Mutations in a minibinder against a Weeksellaceae HAD-IA family hydrolase

The binder covered two patches on its target, a HAD-IA family hydrolase from Weeksellaceae. One was a mostly helical surface of lysines, tyrosines and polar side chains. The other had a largely nonpolar centre of proline, leucine, cysteine and isoleucine, with charged residues around it. All structures and binding outcomes here were predicted by computation, and nothing was measured experimentally.

Target sequence: MQKYILWDLDGTIVNSEDPAFKGHIFETACRKTGMVFNLSEQQYIGHTGKEVYKSVLQSNGIYDYANLEDGFNIWEDHAVRCLKENIAKVLPRDNVVDLWNYFHEIGIRQAVVTSSYEDIAIQYLKNIKIYEKCVSITSLDQVTRPKPDPEPYQLAMRNLGTEPSFCIAIEDSLSGICSAKSAGIYTIAWLTEGGDHRVEIADEVTTKLSTEMILKGWL

Starting binder, 63 residues: MDLPWLEFWGMSEDEFEDMAYADADLLKTLEDFIEFLEDQFVIDFTDEEYEYLEEIYNDEKSK

Predicted complex (target, then binder):
Amino acid sequence: MQKYILWDLDGTIVNSEDPAFKGHIFETACRKTGMVFNLSEQQYIGHTGKEVYKSVLQSNGIYDYANLEDGFNIWEDHAVRCLKENIAKVLPRDNVVDLWNYFHEIGIRQAVVTSSYEDIAIQYLKNIKIYEKCVSITSLDQVTRPKPDPEPYQLAMRNLGTEPSFCIAIEDSLSGICSAKSAGIYTIAWLTEGGDHRVEIADEVTTKLSTEMILKGWL
Amino acid sequence: MDLPWLEFWGMSEDEFEDMAYADADLLKTLEDFIEFLEDQFVIDFTDEEYEYLEEIYNDEKSK
Repeated sequence: MQKYILWDLDGTIVNSEDPAFKGHIFETACRKTGMVFNLSEQQYIGHTGKEVYKSVLQSNGIYDYANLEDGFNIWEDHAVRCLKENIAKVLPRDNVVDLWNYFHEIGIRQAVVTSSYEDIAIQYLKNIKIYEKCVSITSLDQVTRPKPDPEPYQLAMRNLGTEPSFCIAIEDSLSGICSAKSAGIYTIAWLTEGGDHRVEIADEVTTKLSTEMILKGWL
Repeated sequence: MDLPWLEFWGMSEDEFEDMAYADADLLKTLEDFIEFLEDQFVIDFTDEEYEYLEEIYNDEKSK
């Protein structure tokens, strides 16, 4: 039967979790909304925009969350505009384009499950020239509950007409691994240097992703 | 349990509890479970909240 690789995007396909890149985006959003950006890398790398926004509020002494949805939307709009202005600086992770080309050639379908908005995801994939090999994108704007909730991966499988046993997920974060595992999917954690021990809940953990490791997931 | 900070996330207490059980199933230690949830909700749990979450963790692990 048809097999699928369900790829996380940020930090997995592209290096968009680079601290300097993300830091500039969040600093700009804070400056445009009258707040100080003073978060450590630990407080913003690997987090959703809404998580970062809450940390920004706390670091600025704001703990009254009533009426904060409009504030988040304005702050996020500035972050997204800044991201789009700088999106050309984002590069594919080493080997990822070759992996996408290989699996495309052997008839394994590839999809993206991301906590990014769809228009941003499309632009990342187009910039690194794998968009035409992507059969579906499940994005933040399509779900009610983002990662680590299983909904993003469940929606992806529903849209593809597939089941967990035909899928392998590739993730770089604990949140994404929990999402895929809760959806019942064999999950490979593809880390950069310096691992988080909690990612050992993945079925495989590696810093060097290979075709063999992915193919092994269906055995 | 009264979790007023869930309002920021648009999440009901029942939805939170369902998610907490799923996370407890996956995570190997109570410490990892608590840290993961604190990171996700950008919060330091009170002692009462910690005890509530510890009960969920232990209940799930007893299955």

On the first patch, binder F8, W9, F41 and V42 gathered around target K50, E51 and K54. On the second, binder L26, L27, K28 and F36 covered target P148, L174, C178 and I201. Binder E15 and D39 formed salt bridges with target R145 and R198, respectively, and binder D32 hydrogen-bonded to target H197. Each variant was made by mutating the best binder so far, called the reference, and was compared with it.

L26F made the binder less likely to bind, by the model. In helix 2, the leucine had rested against target C178 and K181. The phenylalanine kept K181 but exchanged C178 for S182, and binder K28 lost its contact with target I201. The ring may have been unable to settle where the branched leucine sat.

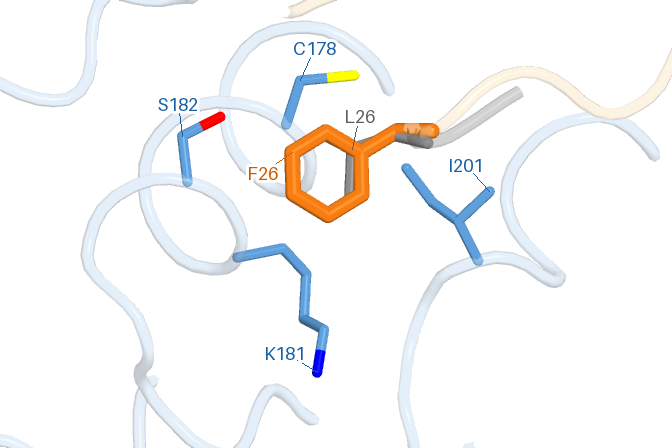
L26F, with the old side chain in gray, the new one in orange, and target C178, K181, S182 and I201 in blue. Each close-up shows one of several predicted models, with close polar atoms joined by dashes; the text goes by what most predictions agree on, which may be fewer bonds.

T46S left the predicted likelihood of binding about the same. Neither threonine nor serine at this loop position engaged the target consistently. Binder F8 lost its contact with target Y53 at no evident cost, and the starting design remained the reference.

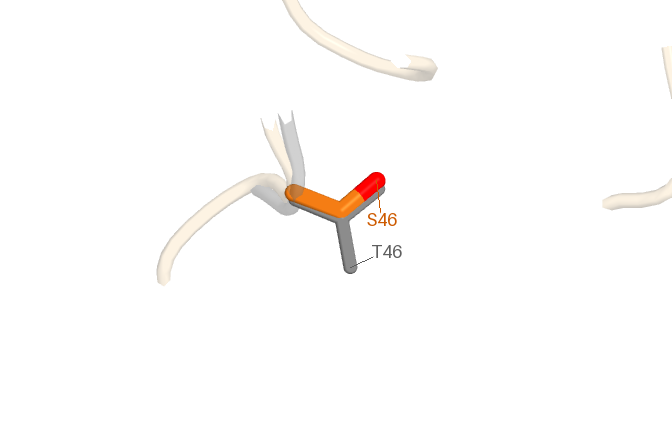
T46S, with no target residue near enough to be drawn.

With L26Y, the model found binding far less likely. It could not place this variant on the target with confidence, so there were no new contacts to compare with the leucine's hold on target C178 and K181. Together with L26F, the result suggested that an aromatic ring suited the site poorly.

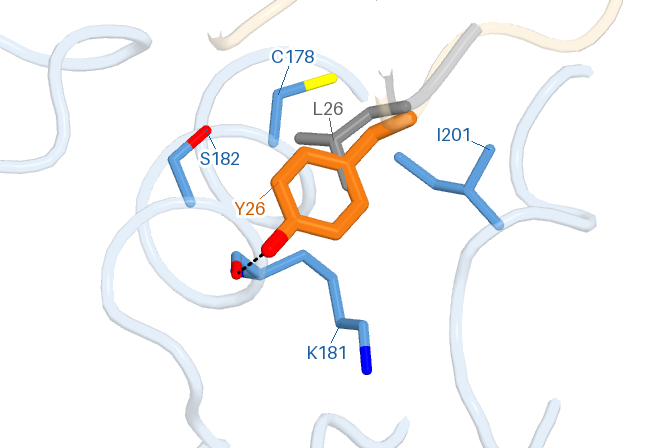
L26Y with target C178, K181, S182 and I201.

The F8L variant was far less likely to bind, by the model. In helix 1, the phenylalanine had lain against target K50, Y53, K54, Y65 and L68, with a backbone hydrogen bond to K50. No reliable bound arrangement emerged for the leucine variant. A broad ring probably covered the tyrosines and the nonpolar stems of the lysines in a way that leucine could not.

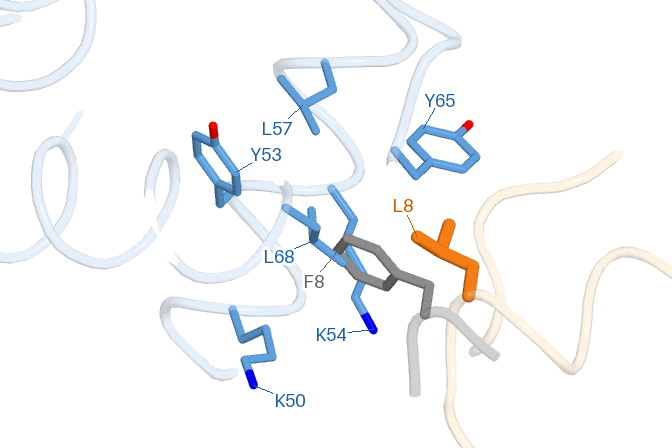
F8L with target K50, Y53, K54, L57, Y65 and L68.

F36L sharply lowered the modelled likelihood of binding. From helix 3, the phenylalanine had spanned target P148, L174, S175 and C178, whereas the leucine reached only L174. Binder K28 also came away from target I201. Nonpolar character alone seemed insufficient without the breadth of the ring.

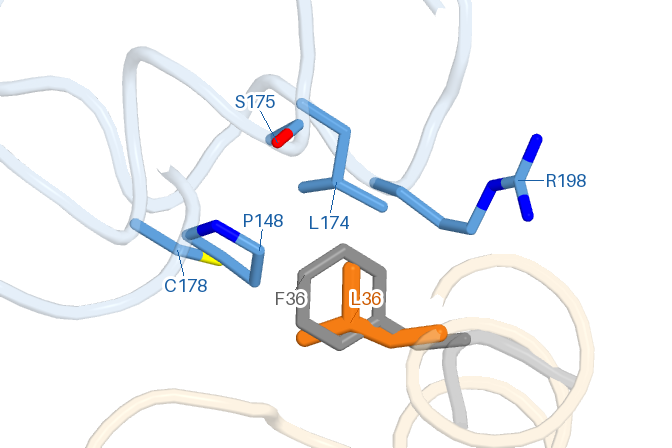
F36L with target P148, L174, S175, C178 and R198.

Binding was predicted to be less likely after L26Q. Where the leucine had pressed against target C178 and K181, the glutamine only grazed K181, S182 and I201, and binder F8 lost target Y53. A polar amide was presumably a poor substitute for hydrocarbon beside the cysteine.

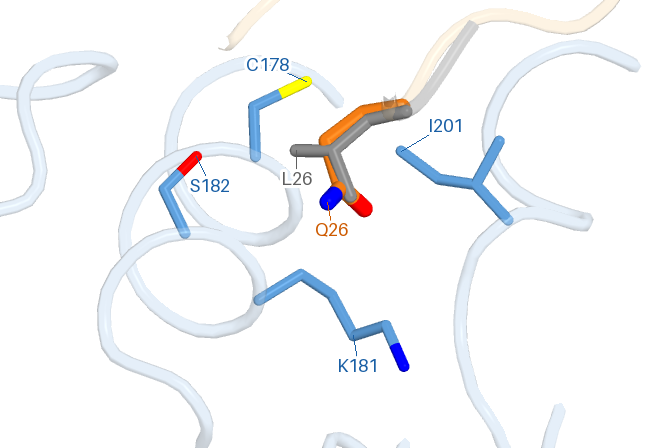
L26Q with target C178, K181, S182 and I201.

D39E made the binder far more likely to bind, by the model. Both aspartate and glutamate at this helix 3 position formed a salt bridge with target R198, and binder F8 lost target Y53, so the contacts did not explain the gain. The extra methylene may have let the carboxylate meet the arginine with less strain. This variant became the reference, and D39E was carried forward.

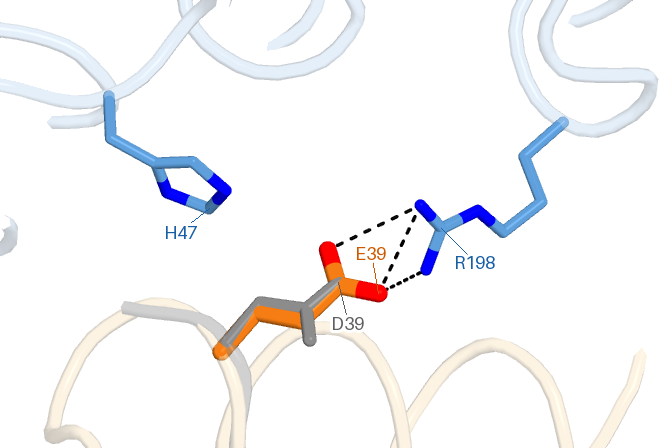
D39E with target H47 and R198.

The K28P variant was much less likely to bind than the new reference, according to the model. The loop lysine had leaned on target I201, which the proline hardly reached. Proline also restricts the backbone and removes its amide hydrogen, so it may have distorted the loop between helices 2 and 3.

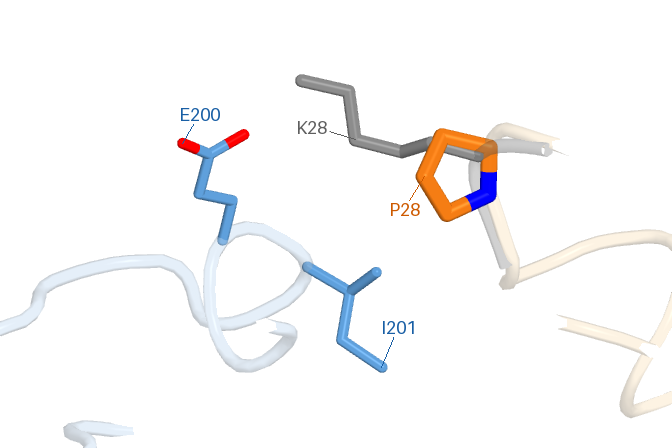
K28P with target E200 and I201.

For L26A, the computed likelihood of binding fell steeply. The leucine's packing against target C178 and K181 gave way to faint contact with C178 and I201, probably because a methyl group was too short to fill the space. Aromatic, polar and small replacements had all fared worse than leucine, pointing to a need for both its shape and its nonpolar character.

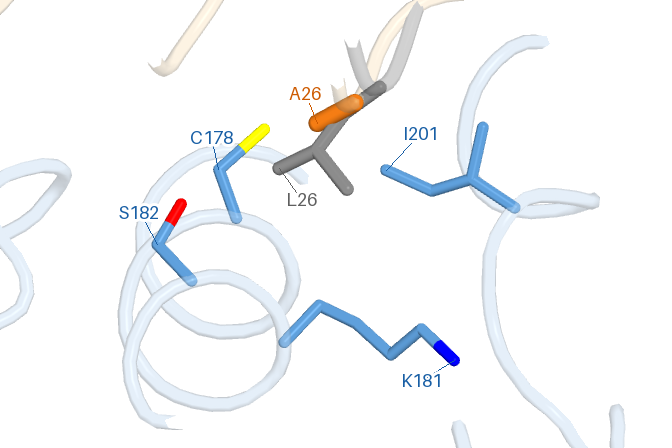
L26A with target C178, K181, S182 and I201.

D32K left the binder far less likely to bind in the model. The helix 3 aspartate had hydrogen-bonded to target H197 and rested against R198. The lysine instead lay against target E200 and formed a salt bridge with it, while binder L26 gained target S182. These additions apparently did not make up for losing the hydrogen bond and bringing a positive charge near R198.

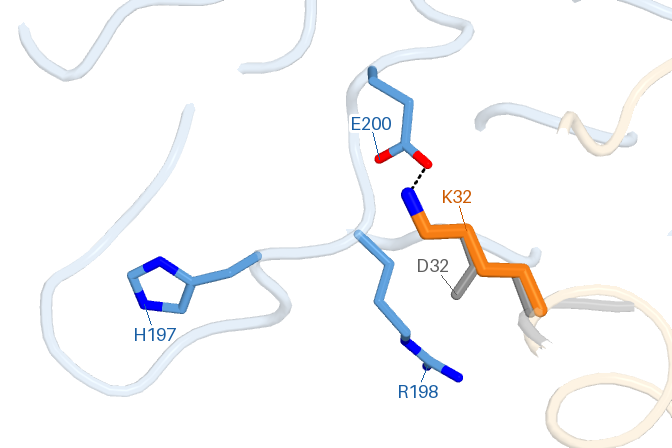
D32K with target H197, R198 and E200.

The E35V variant was about as likely to bind as the reference, by the model. Glutamate and valine at this helix 3 position each only brushed target R198. This acid seemed to contribute little compared with those at binder positions 32 and 39, and the mutation was not kept.

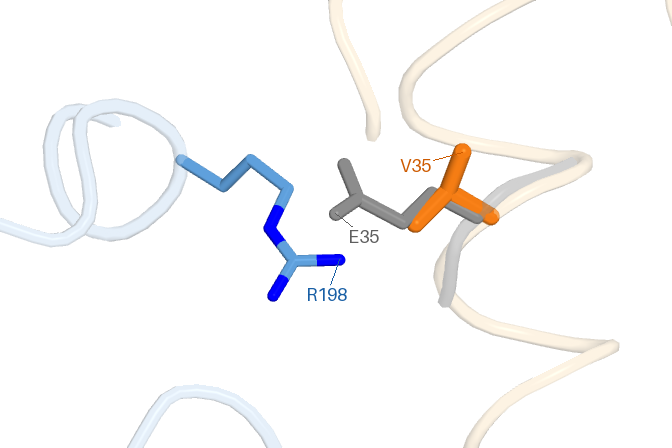
E35V with target R198.

F8Y made little difference to the predicted chance of binding. The tyrosine retained the backbone hydrogen bond to target K50 and the packing against K50, K54 and Y65. It lost target L68 but added hydrogen bonds to the backbone of K50 and K54. Set beside F8L, this suggested that the aromatic ring was what mattered, with no net benefit from the hydroxyl. The reference kept F8.

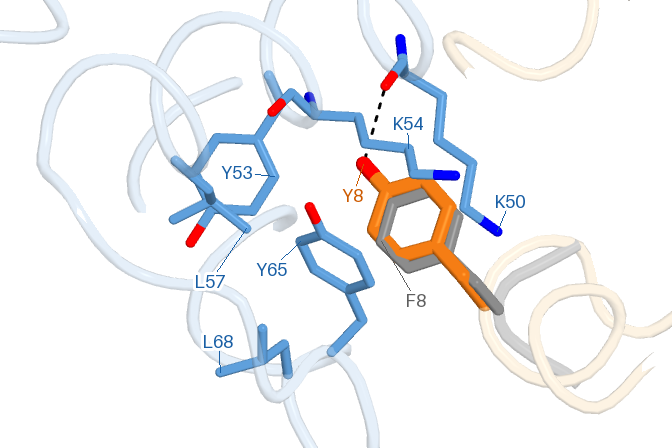
F8Y with target K50, Y53, K54, L57, Y65 and L68.

After V42S, binding was far less likely, by the model. In the loop following helix 3, the valine had nestled against target E51, K54 and S55, and its backbone had hydrogen-bonded to Q58. The serine made only glancing contact with E51, S55 and Q58. Although this target surface was polar, the valine's methyl groups probably fitted against its carbon atoms and held the backbone in position.

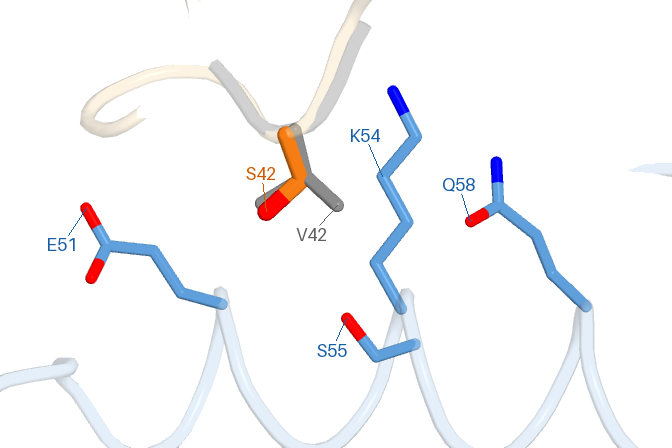
V42S with target E51, K54, S55 and Q58.

A22R gave a variant that the model found more likely to bind. The helix 2 alanine had scarcely reached target S182. The arginine formed a salt bridge with target D149 and lay along P150 and S182, so its length and charge appeared to recruit surface that the alanine had left unused. The reference became A22R/D39E.

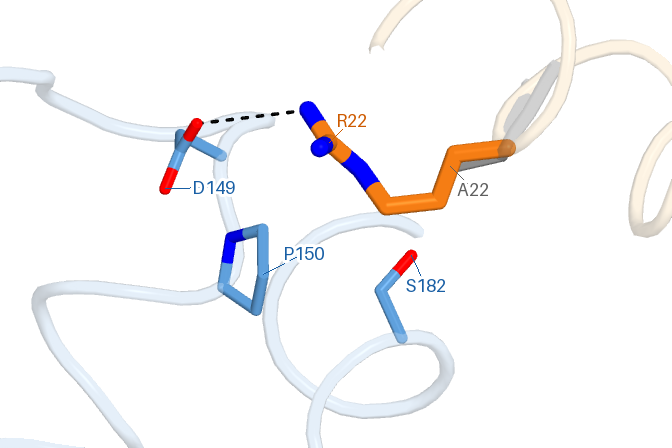
A22R with target D149, P150 and S182.

With E7K, the modelled likelihood of binding was essentially unchanged. Neither side chain at this helix 1 position held a lasting contact with the target, which probably explained why a charge reversal beside binder F8 was tolerated. E7 was retained.

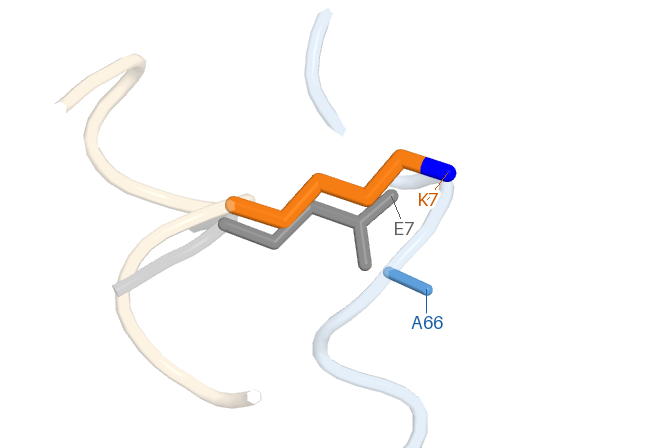
E7K with target A66.

D18E made binding neither clearly more nor less likely, by the model. The helix 2 aspartate had no regular partner on the target, while the longer glutamate formed a salt bridge with target R145. That arginine already paired with binder E15 in the starting design, so another acid may have had little to add. The mutation was not carried forward.

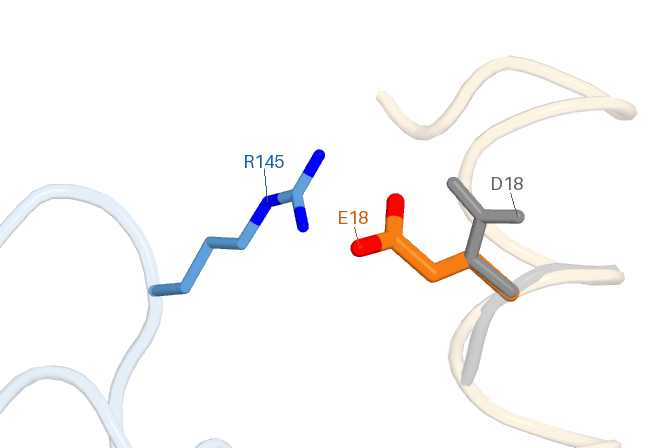
D18E with target R145.

The model rated S12T about as likely to bind as the reference. Serine and threonine in this loop both lacked a persistent target contact, so the added methyl group presumably had nothing to act on. The reference stayed as it was.

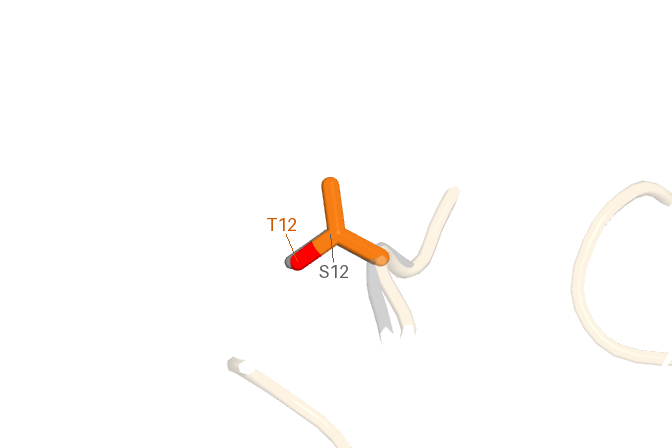
S12T, with no target residue close enough to appear.

E39K made binding less likely in the prediction. The glutamate's salt bridge with target R198 was replaced by a positive charge close to that arginine. Binder E35 picked up a salt bridge with R198, but binder D32 lost its hydrogen bond to target H197 and binder L27 lost target I201. Repulsion probably unsettled this part of the interface, and E39 was retained.

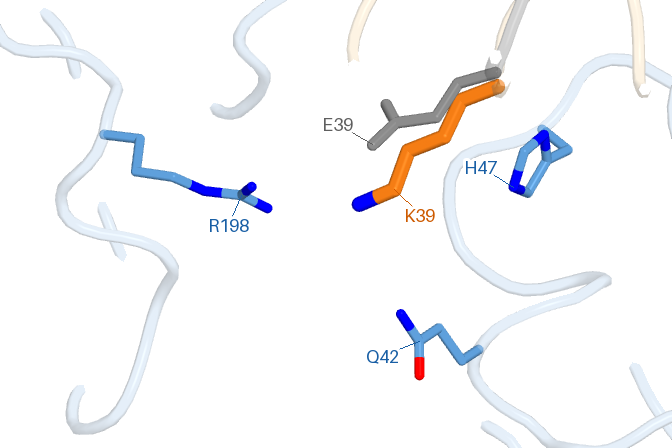
E39K with target Q42, H47 and R198.

The best design overall was A22R/D39E. By the model, it was far more likely to bind than the starting design, and its interface was predicted with confidence.

Final binder sequence: MDLPWLEFWGMSEDEFEDMAYRDADLLKTLEDFIEFLEEQFVIDFTDEEYEYLEEIYNDEKSK

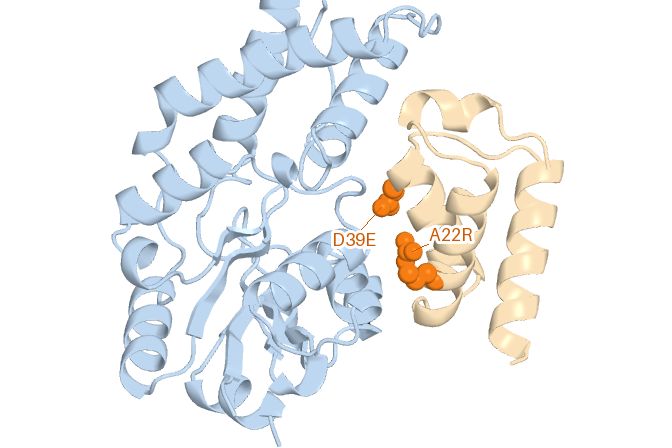
The final complex, with the target in pale blue, the binder in pale orange, and the side chains introduced by A22R/D39E as orange spheres.

For packing against this target, the predictions favored an aromatic ring at binder position 8, either phenylalanine or tyrosine, against target K50, K54 and Y65. They also favored phenylalanine at 36 across target P148, L174, S175 and C178, leucine at 26 against target C178, and valine at 42 against target E51, K54 and S55. Around these, they favored glutamate over aspartate at 39 for target R198, aspartate at 32 for target H197, and arginine at 22 for target D149. Binder W9, E15, L27, Q40 and F41 also contacted the target but were never varied, while positions 7, 12, 18, 35 and 46 tolerated the mutation tried at each without clear gain. The predictions argued against shrinking the side chains at 8, 36 or 42, placing an aromatic, polar or very small residue at 26, introducing proline at 28, and putting lysine at 32 or 39, near target R198.